# Minibinder replacements against nucleoside diphosphate kinase

The target is nucleoside diphosphate kinase.

Target sequence: MERTFIMVKPDGVERRLVGEIVRRFEQKGLRLVGMKLLWPDRELAENHYAVHRERPFFQDLVNFITGGPVVAMVWEGPNAVRLTRALIGATNPLDAAPGTIRGDFATEITTNLVHGSDSVETAEKEIALWFRPEELLR

Starting binder: MREDLKDFFKDLAFGNADRDDFQAFLAWLLKEHKGKKNREAIRVKMNETFSAIEAVKEKRREAGKKDRKKYDKRLEELKDRMEELYEELASR

All structures and binding effects here are computed, not measured, and may be mistaken.

## Helix 1 and the entry to helix 2

If the binder is edited by Asp18Leu, it is predicted to bind the target far less strongly. Asp18, in the loop before helix 2, only grazes target His115, and the mutant has no reliable modelled pose. So faint a contact does not explain the loss, though aspartate may help to start the helix, as it often does.

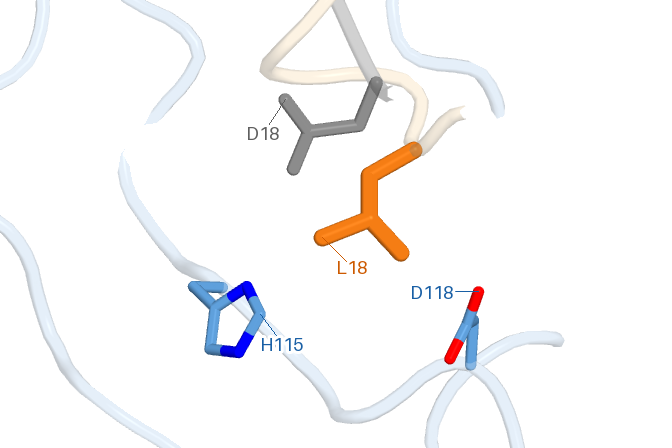
Asp18Leu near target His115 and Asp118, with the old side chain gray, the new one orange and target residues blue. Only one of the repeated predictions is pictured each time, with dashes for its possible hydrogen bonds; the text follows the consensus of the predictions, so the two can differ.

Per the model, Arg19Leu probably boosts affinity. Arg19, early in helix 2, hydrogen-bonds to target Thr91 and rests against Thr91 and Asn92. Leucine gives up the hydrogen bonds but packs against target Thr91, Ile109 and Asn112, suggesting that this spot suits a compact hydrophobic group. Binder Asp20 also reaches target Phe64, while binder Glu58 and Arg61 form salt bridges with target Arg85 and Asp118, respectively. This mutant becomes the parent sequence, on which further replacements are made.

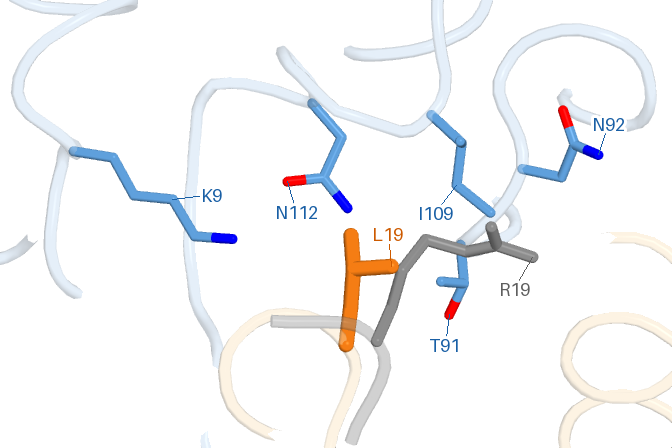
Arg19Leu with target Lys9, Thr91, Asn92, Ile109 and Asn112.

When Phe8Leu is introduced into the parent sequence, predicted binding is weakened. In helix 1, Phe8 lies against target His52, Arg55 and Phe57. Leucine keeps Arg55 and Phe57 but misses His52, and binder Leu5 comes away from target Pro56. The broad aromatic ring seems to cover this surface better, and Phe8 stays.

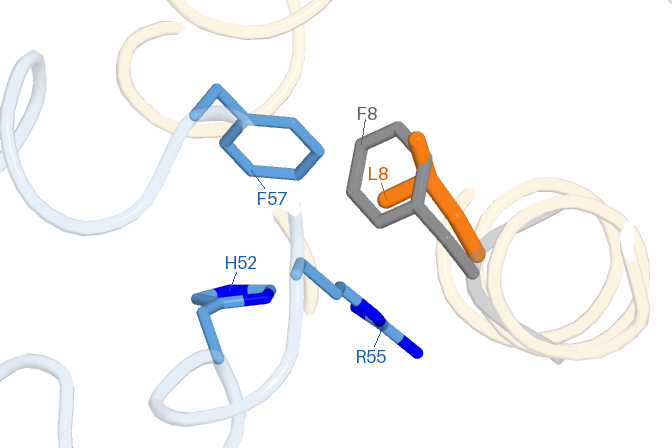
Phe8Leu with target His52, Arg55 and Phe57.

## Helices 2 and 3

Carrying Asp21His/Ser51Asn, the binder is expected to attach much less firmly. In helix 2, His21 keeps the aspartate's hydrogen bond to target His52 and adds packing against target Tyr49 and Leu61. In helix 3, Asn51 touches target Asn92 but lacks the hydrogen bond that serine makes to it. Binder Phe8 also loses target His52, and binder Asp20 loses its packing against target Lys9 and Phe64. The larger side chains may disturb their neighbors, but neither replacement can be blamed individually, and both are dropped.

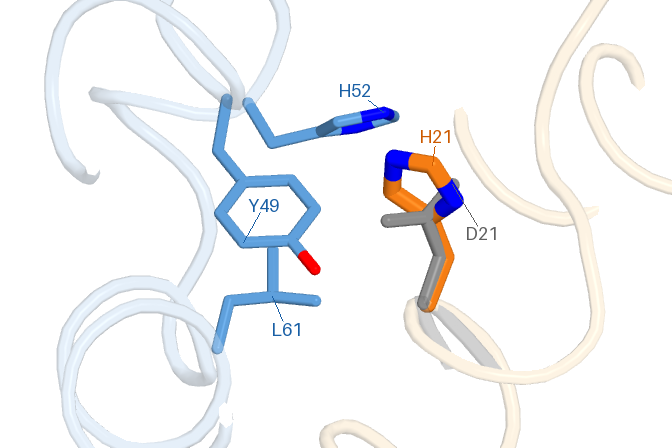
Asp21His with target Tyr49, His52 and Leu61.

With Glu54Thr, the binder is predicted to bind less strongly. Glu54 extends from helix 3 to pack against and hydrogen-bond with target Thr91, whereas threonine merely brushes target Asp95. The salt bridges from binder Glu58 and Arg61 disappear too. A short, branched side chain probably lacks the reach to hold this edge of the interface, so glutamate remains.

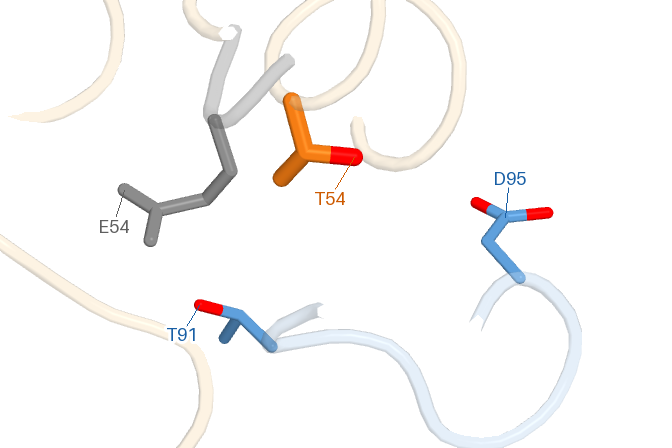
Glu54Thr with target Thr91 and Asp95.

According to the model, Asp21Glu probably does not alter affinity. The longer acid preserves the hydrogen bond to target His52 and also touches target Tyr49. Next door, binder Asp20 gains a hydrogen bond to that tyrosine but stops packing against target Lys9. These shifts may offset one another, and the parent sequence is unchanged.

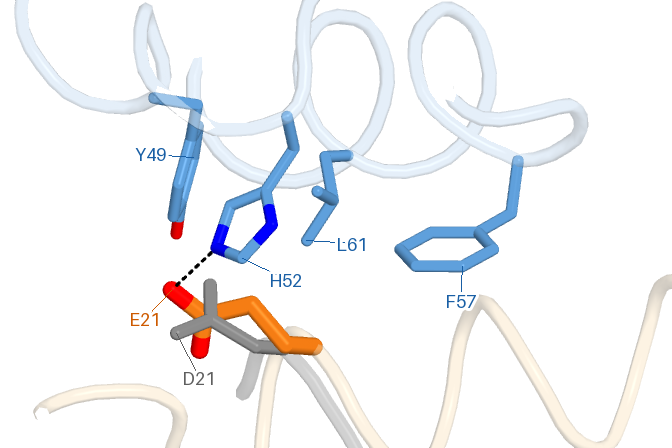
Asp21Glu with target Tyr49, His52, Phe57 and Leu61.

When Ala24Glu/Arg61Lys enters the parent sequence, predicted binding is greatly weakened. Ala24, in helix 2, sits against target Phe57 and Leu61, and binder Arg61, in helix 3, pairs with target Asp118. The model cannot place the mutant with confidence, so its contacts are unknown. Pushing a carboxylate into a hydrophobic patch is a plausible cause, but the lysine could also contribute. Neither is kept.

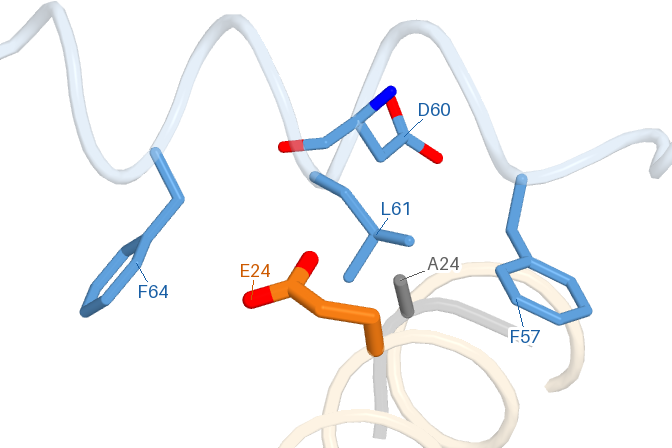
Ala24Glu with target Phe57, Asp60, Leu61 and Phe64.

Carrying Ala24Leu alone, the binder is expected to attach far less firmly. Leucine still touches target Phe57 but loses the alanine's contact with target Leu61, and the whole binder shifts. Binder Leu19 leaves target Ile109 and Asn112, and binder Phe8 leaves target His52, despite some new packing around target Pro56 and Asp60. Since even a hydrophobic replacement fares badly, size is the likely constraint: alanine appears to let helix 2 lie close to the target, and it stays.

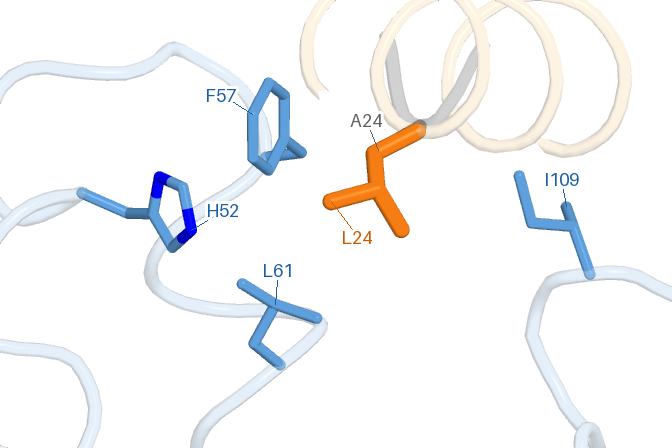
Ala24Leu with target His52, Phe57, Leu61 and Ile109, the old binder laid onto the new pose.

## The binder's loops and peripheral charges

If the binder is edited by Ala17Asn, it is predicted to bind more strongly. Ala17, in the loop before helix 2, has no steady contact with the target, and asparagine only skims target His52. The other gains are distant: binder Asp4 packs against target Pro56, binder Lys6 makes a backbone hydrogen bond to target Arg55, and binder Asn47 meets target Ile109. Asparagine is well suited to turns, so the benefit may come indirectly from loop shape. This mutant becomes the parent sequence.

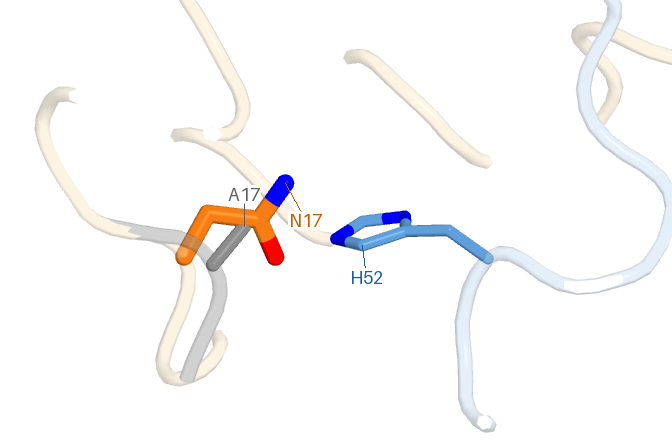
Ala17Asn beside target His52.

Per the model, Asp4Leu/Lys6Val probably lowers affinity sharply. In the parent sequence, both of these N-terminal loop residues make backbone hydrogen bonds to target Arg55, and Asp4 also leans on target Pro56. Leu4 is left just touching target Glu54 and Arg55, while Val6 has no lasting contact, although binder Met1 now meets target Pro56. The loss of backbone bonds suggests that the loop changes conformation. Which replacement is responsible is unresolved, and both are set aside.

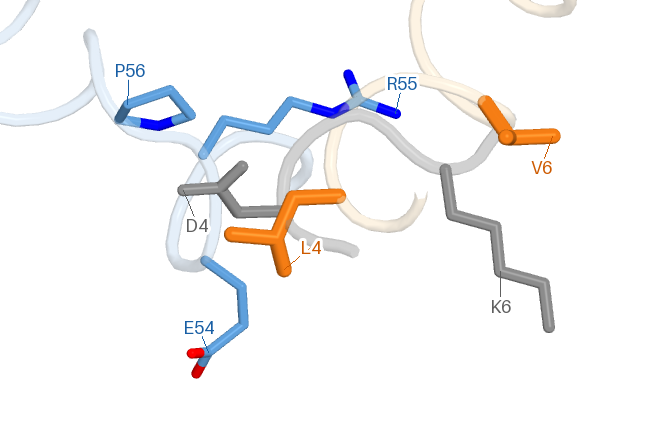
Asp4Leu/Lys6Val with target Glu54, Arg55 and Pro56.

When Lys31Arg is introduced, predicted binding is left essentially unchanged. Lys31, late in helix 2, makes only glancing contact with target Asp60 in the parent sequence, whereas arginine forms a salt bridge with it. A peripheral ion pair competes with water, which may be why it adds little by itself. The parent sequence keeps lysine.

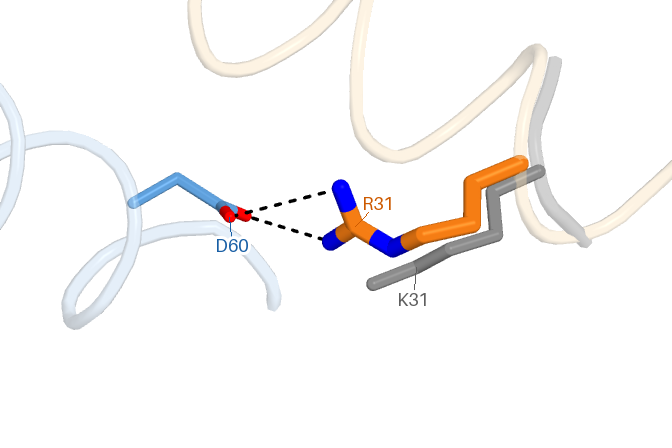
Lys31Arg with target Asp60.

Carrying Asp11Glu, the binder is expected to attach about as firmly as before. Either acid forms a salt bridge from helix 1 to target Arg55, whose flexible side chain can presumably accommodate the extra length. Asp11 is retained.

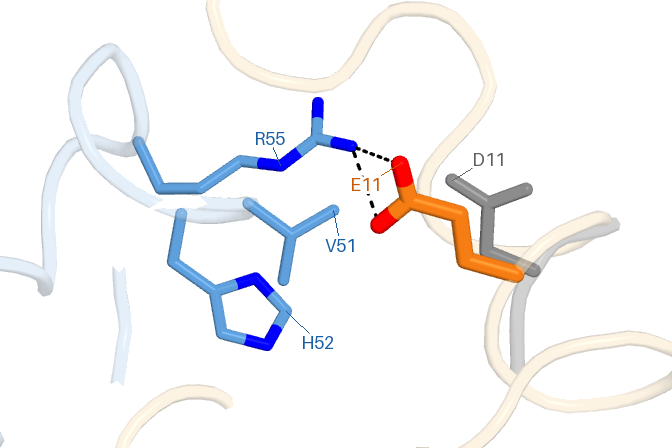
Asp11Glu with target Val51, His52 and Arg55.

## The target-facing side of helix 2

With Phe25Val, the binder is predicted to bind much less strongly. Both side chains touch target Phe57, but in the mutant binder Leu5 loses target Pro56, and binder Lys6 and Phe8 lose contacts with target Arg55. New contacts with target Tyr49 and Phe64 apparently do not compensate. The phenylalanine may brace the binder's N-terminal segment in a way that the smaller valine cannot, and it stays.

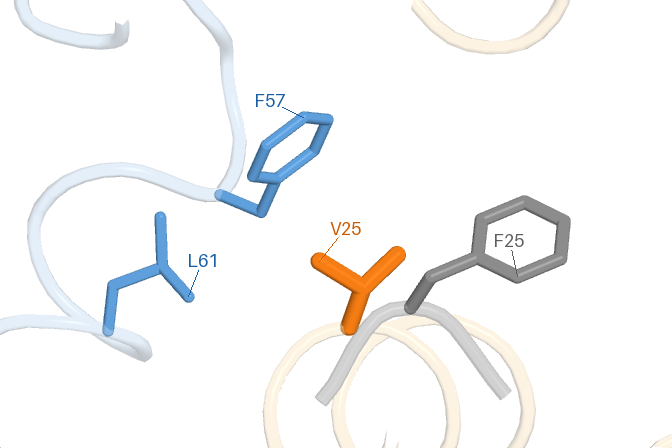
Phe25Val with target Phe57 and Leu61.

In the model, the reversion Leu19Arg probably lowers affinity by a wide margin. Leucine nestles among target Thr91, Ile109, Thr111 and Asn112. Arginine regains a hydrogen bond to Thr91 but abandons the rest of this packing and brings its positive charge near target Arg102. Binder Gln23 also loses target Thr110. Poorer packing and charge repulsion are both likely costs, in keeping with the earlier result at this position, so Leu19 remains.

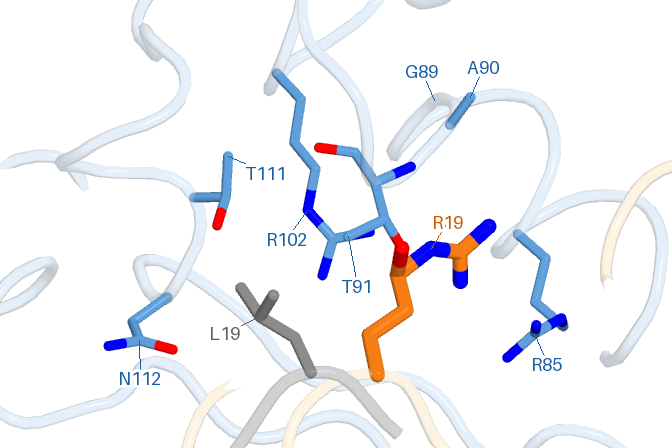
Leu19Arg with target Arg85, Thr91, Arg102, Thr111 and Asn112.

When Phe25Tyr is introduced into the parent sequence, predicted binding is severely weakened. The ring still meets target Phe57, and the contact lost is the backbone hydrogen bond from binder Lys6 to target Arg55, which hardly explains so large an effect. Taken with the valine result, this suggests a snug nonpolar site that accepts neither a smaller side chain nor an added hydroxyl. Phe25 is kept.

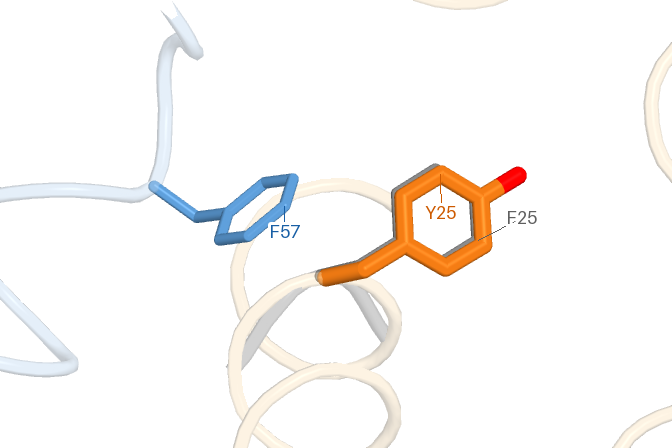
Phe25Tyr with target Phe57.

Carrying Asp21Glu/Lys31Arg, the binder is expected to attach more firmly. Glu21 maintains the hydrogen bond to target His52 and extends to target Leu61, while Arg31 turns a faint contact with target Asp60 into a salt bridge. Between them, binder Gln23 gains a hydrogen bond to the backbone of target Ile109, and binder Ala24 packs against target Asp60. In exchange, binder Leu19 loses target Thr91, binder Glu54 loses its hydrogen bond to that residue, and binder Ser51 no longer packs against target Asn92.

Each replacement is about neutral alone, although Asp21Glu is tried singly only before Asn17 is present, so the gain cannot be assigned to either. Together they may seat helix 2 more closely, and both are adopted.

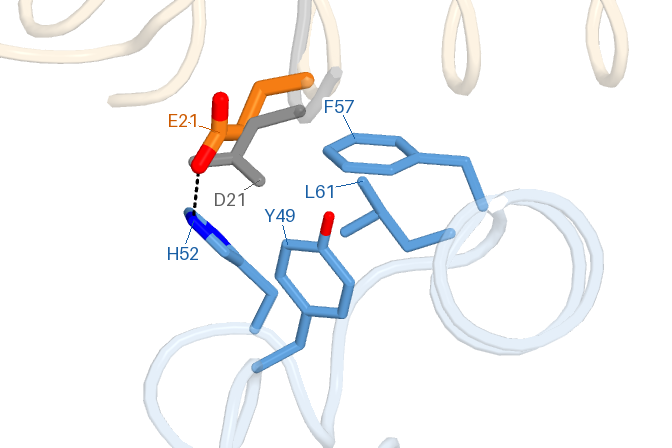
Asp21Glu with target Tyr49, His52, Phe57 and Leu61.

## The resulting complex

The best design overall carries Ala17Asn/Arg19Leu/Asp21Glu/Lys31Arg. It is predicted to bind far more strongly than the starting binder, with a confidently modelled interface.

Final binder: MREDLKDFFKDLAFGNNDLDEFQAFLAWLLREHKGKKNREAIRVKMNETFSAIEAVKEKRREAGKKDRKKYDKRLEELKDRMEELYEELASR

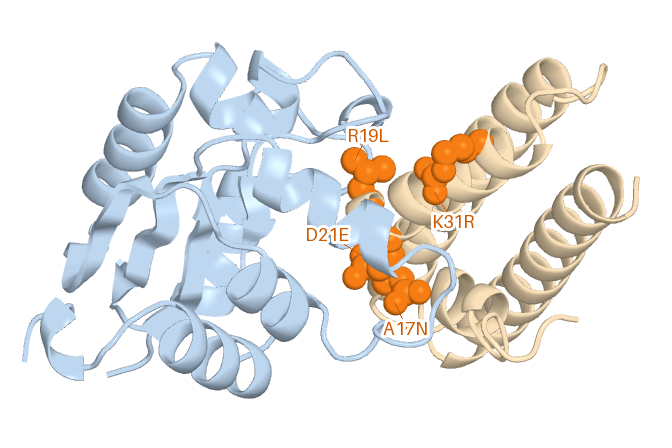
The whole final complex, with the target pale blue, the binder pale orange and the side chains that differ from the start as orange spheres.

## What this target wants

The predictions favor close hydrophobic packing around target Pro56, Phe57 and Leu61. On the binder, that means phenylalanine at positions 8 and 25 and a small alanine at 24, flanked by Leu5 and Trp28, whose contacts persist but are untested by replacement. A separate patch, from target Ile109 to Asn112, favors leucine at binder position 19.

Around this core, the model favors keeping an acid at binder position 11 for target Arg55 and a long glutamate at 54 for target Thr91. It prefers binder Glu21 and Arg31 together, facing target His52 and Asp60. Binder Asp20, also untested, engages target Lys9 and Tyr49. In the binder's loops, the predictions favor Asn17, Asp18 and the Asp4 and Lys6 pair, perhaps for the backbone shapes they support.

The predictions argue against bulk at binder position 24, arginine at 19, leucine at 8, valine or tyrosine at 25, threonine at 54, and the combination of His21 with Asn51. They also disfavor the hydrophobic loop replacements tried, even at a position that scarcely touches the target.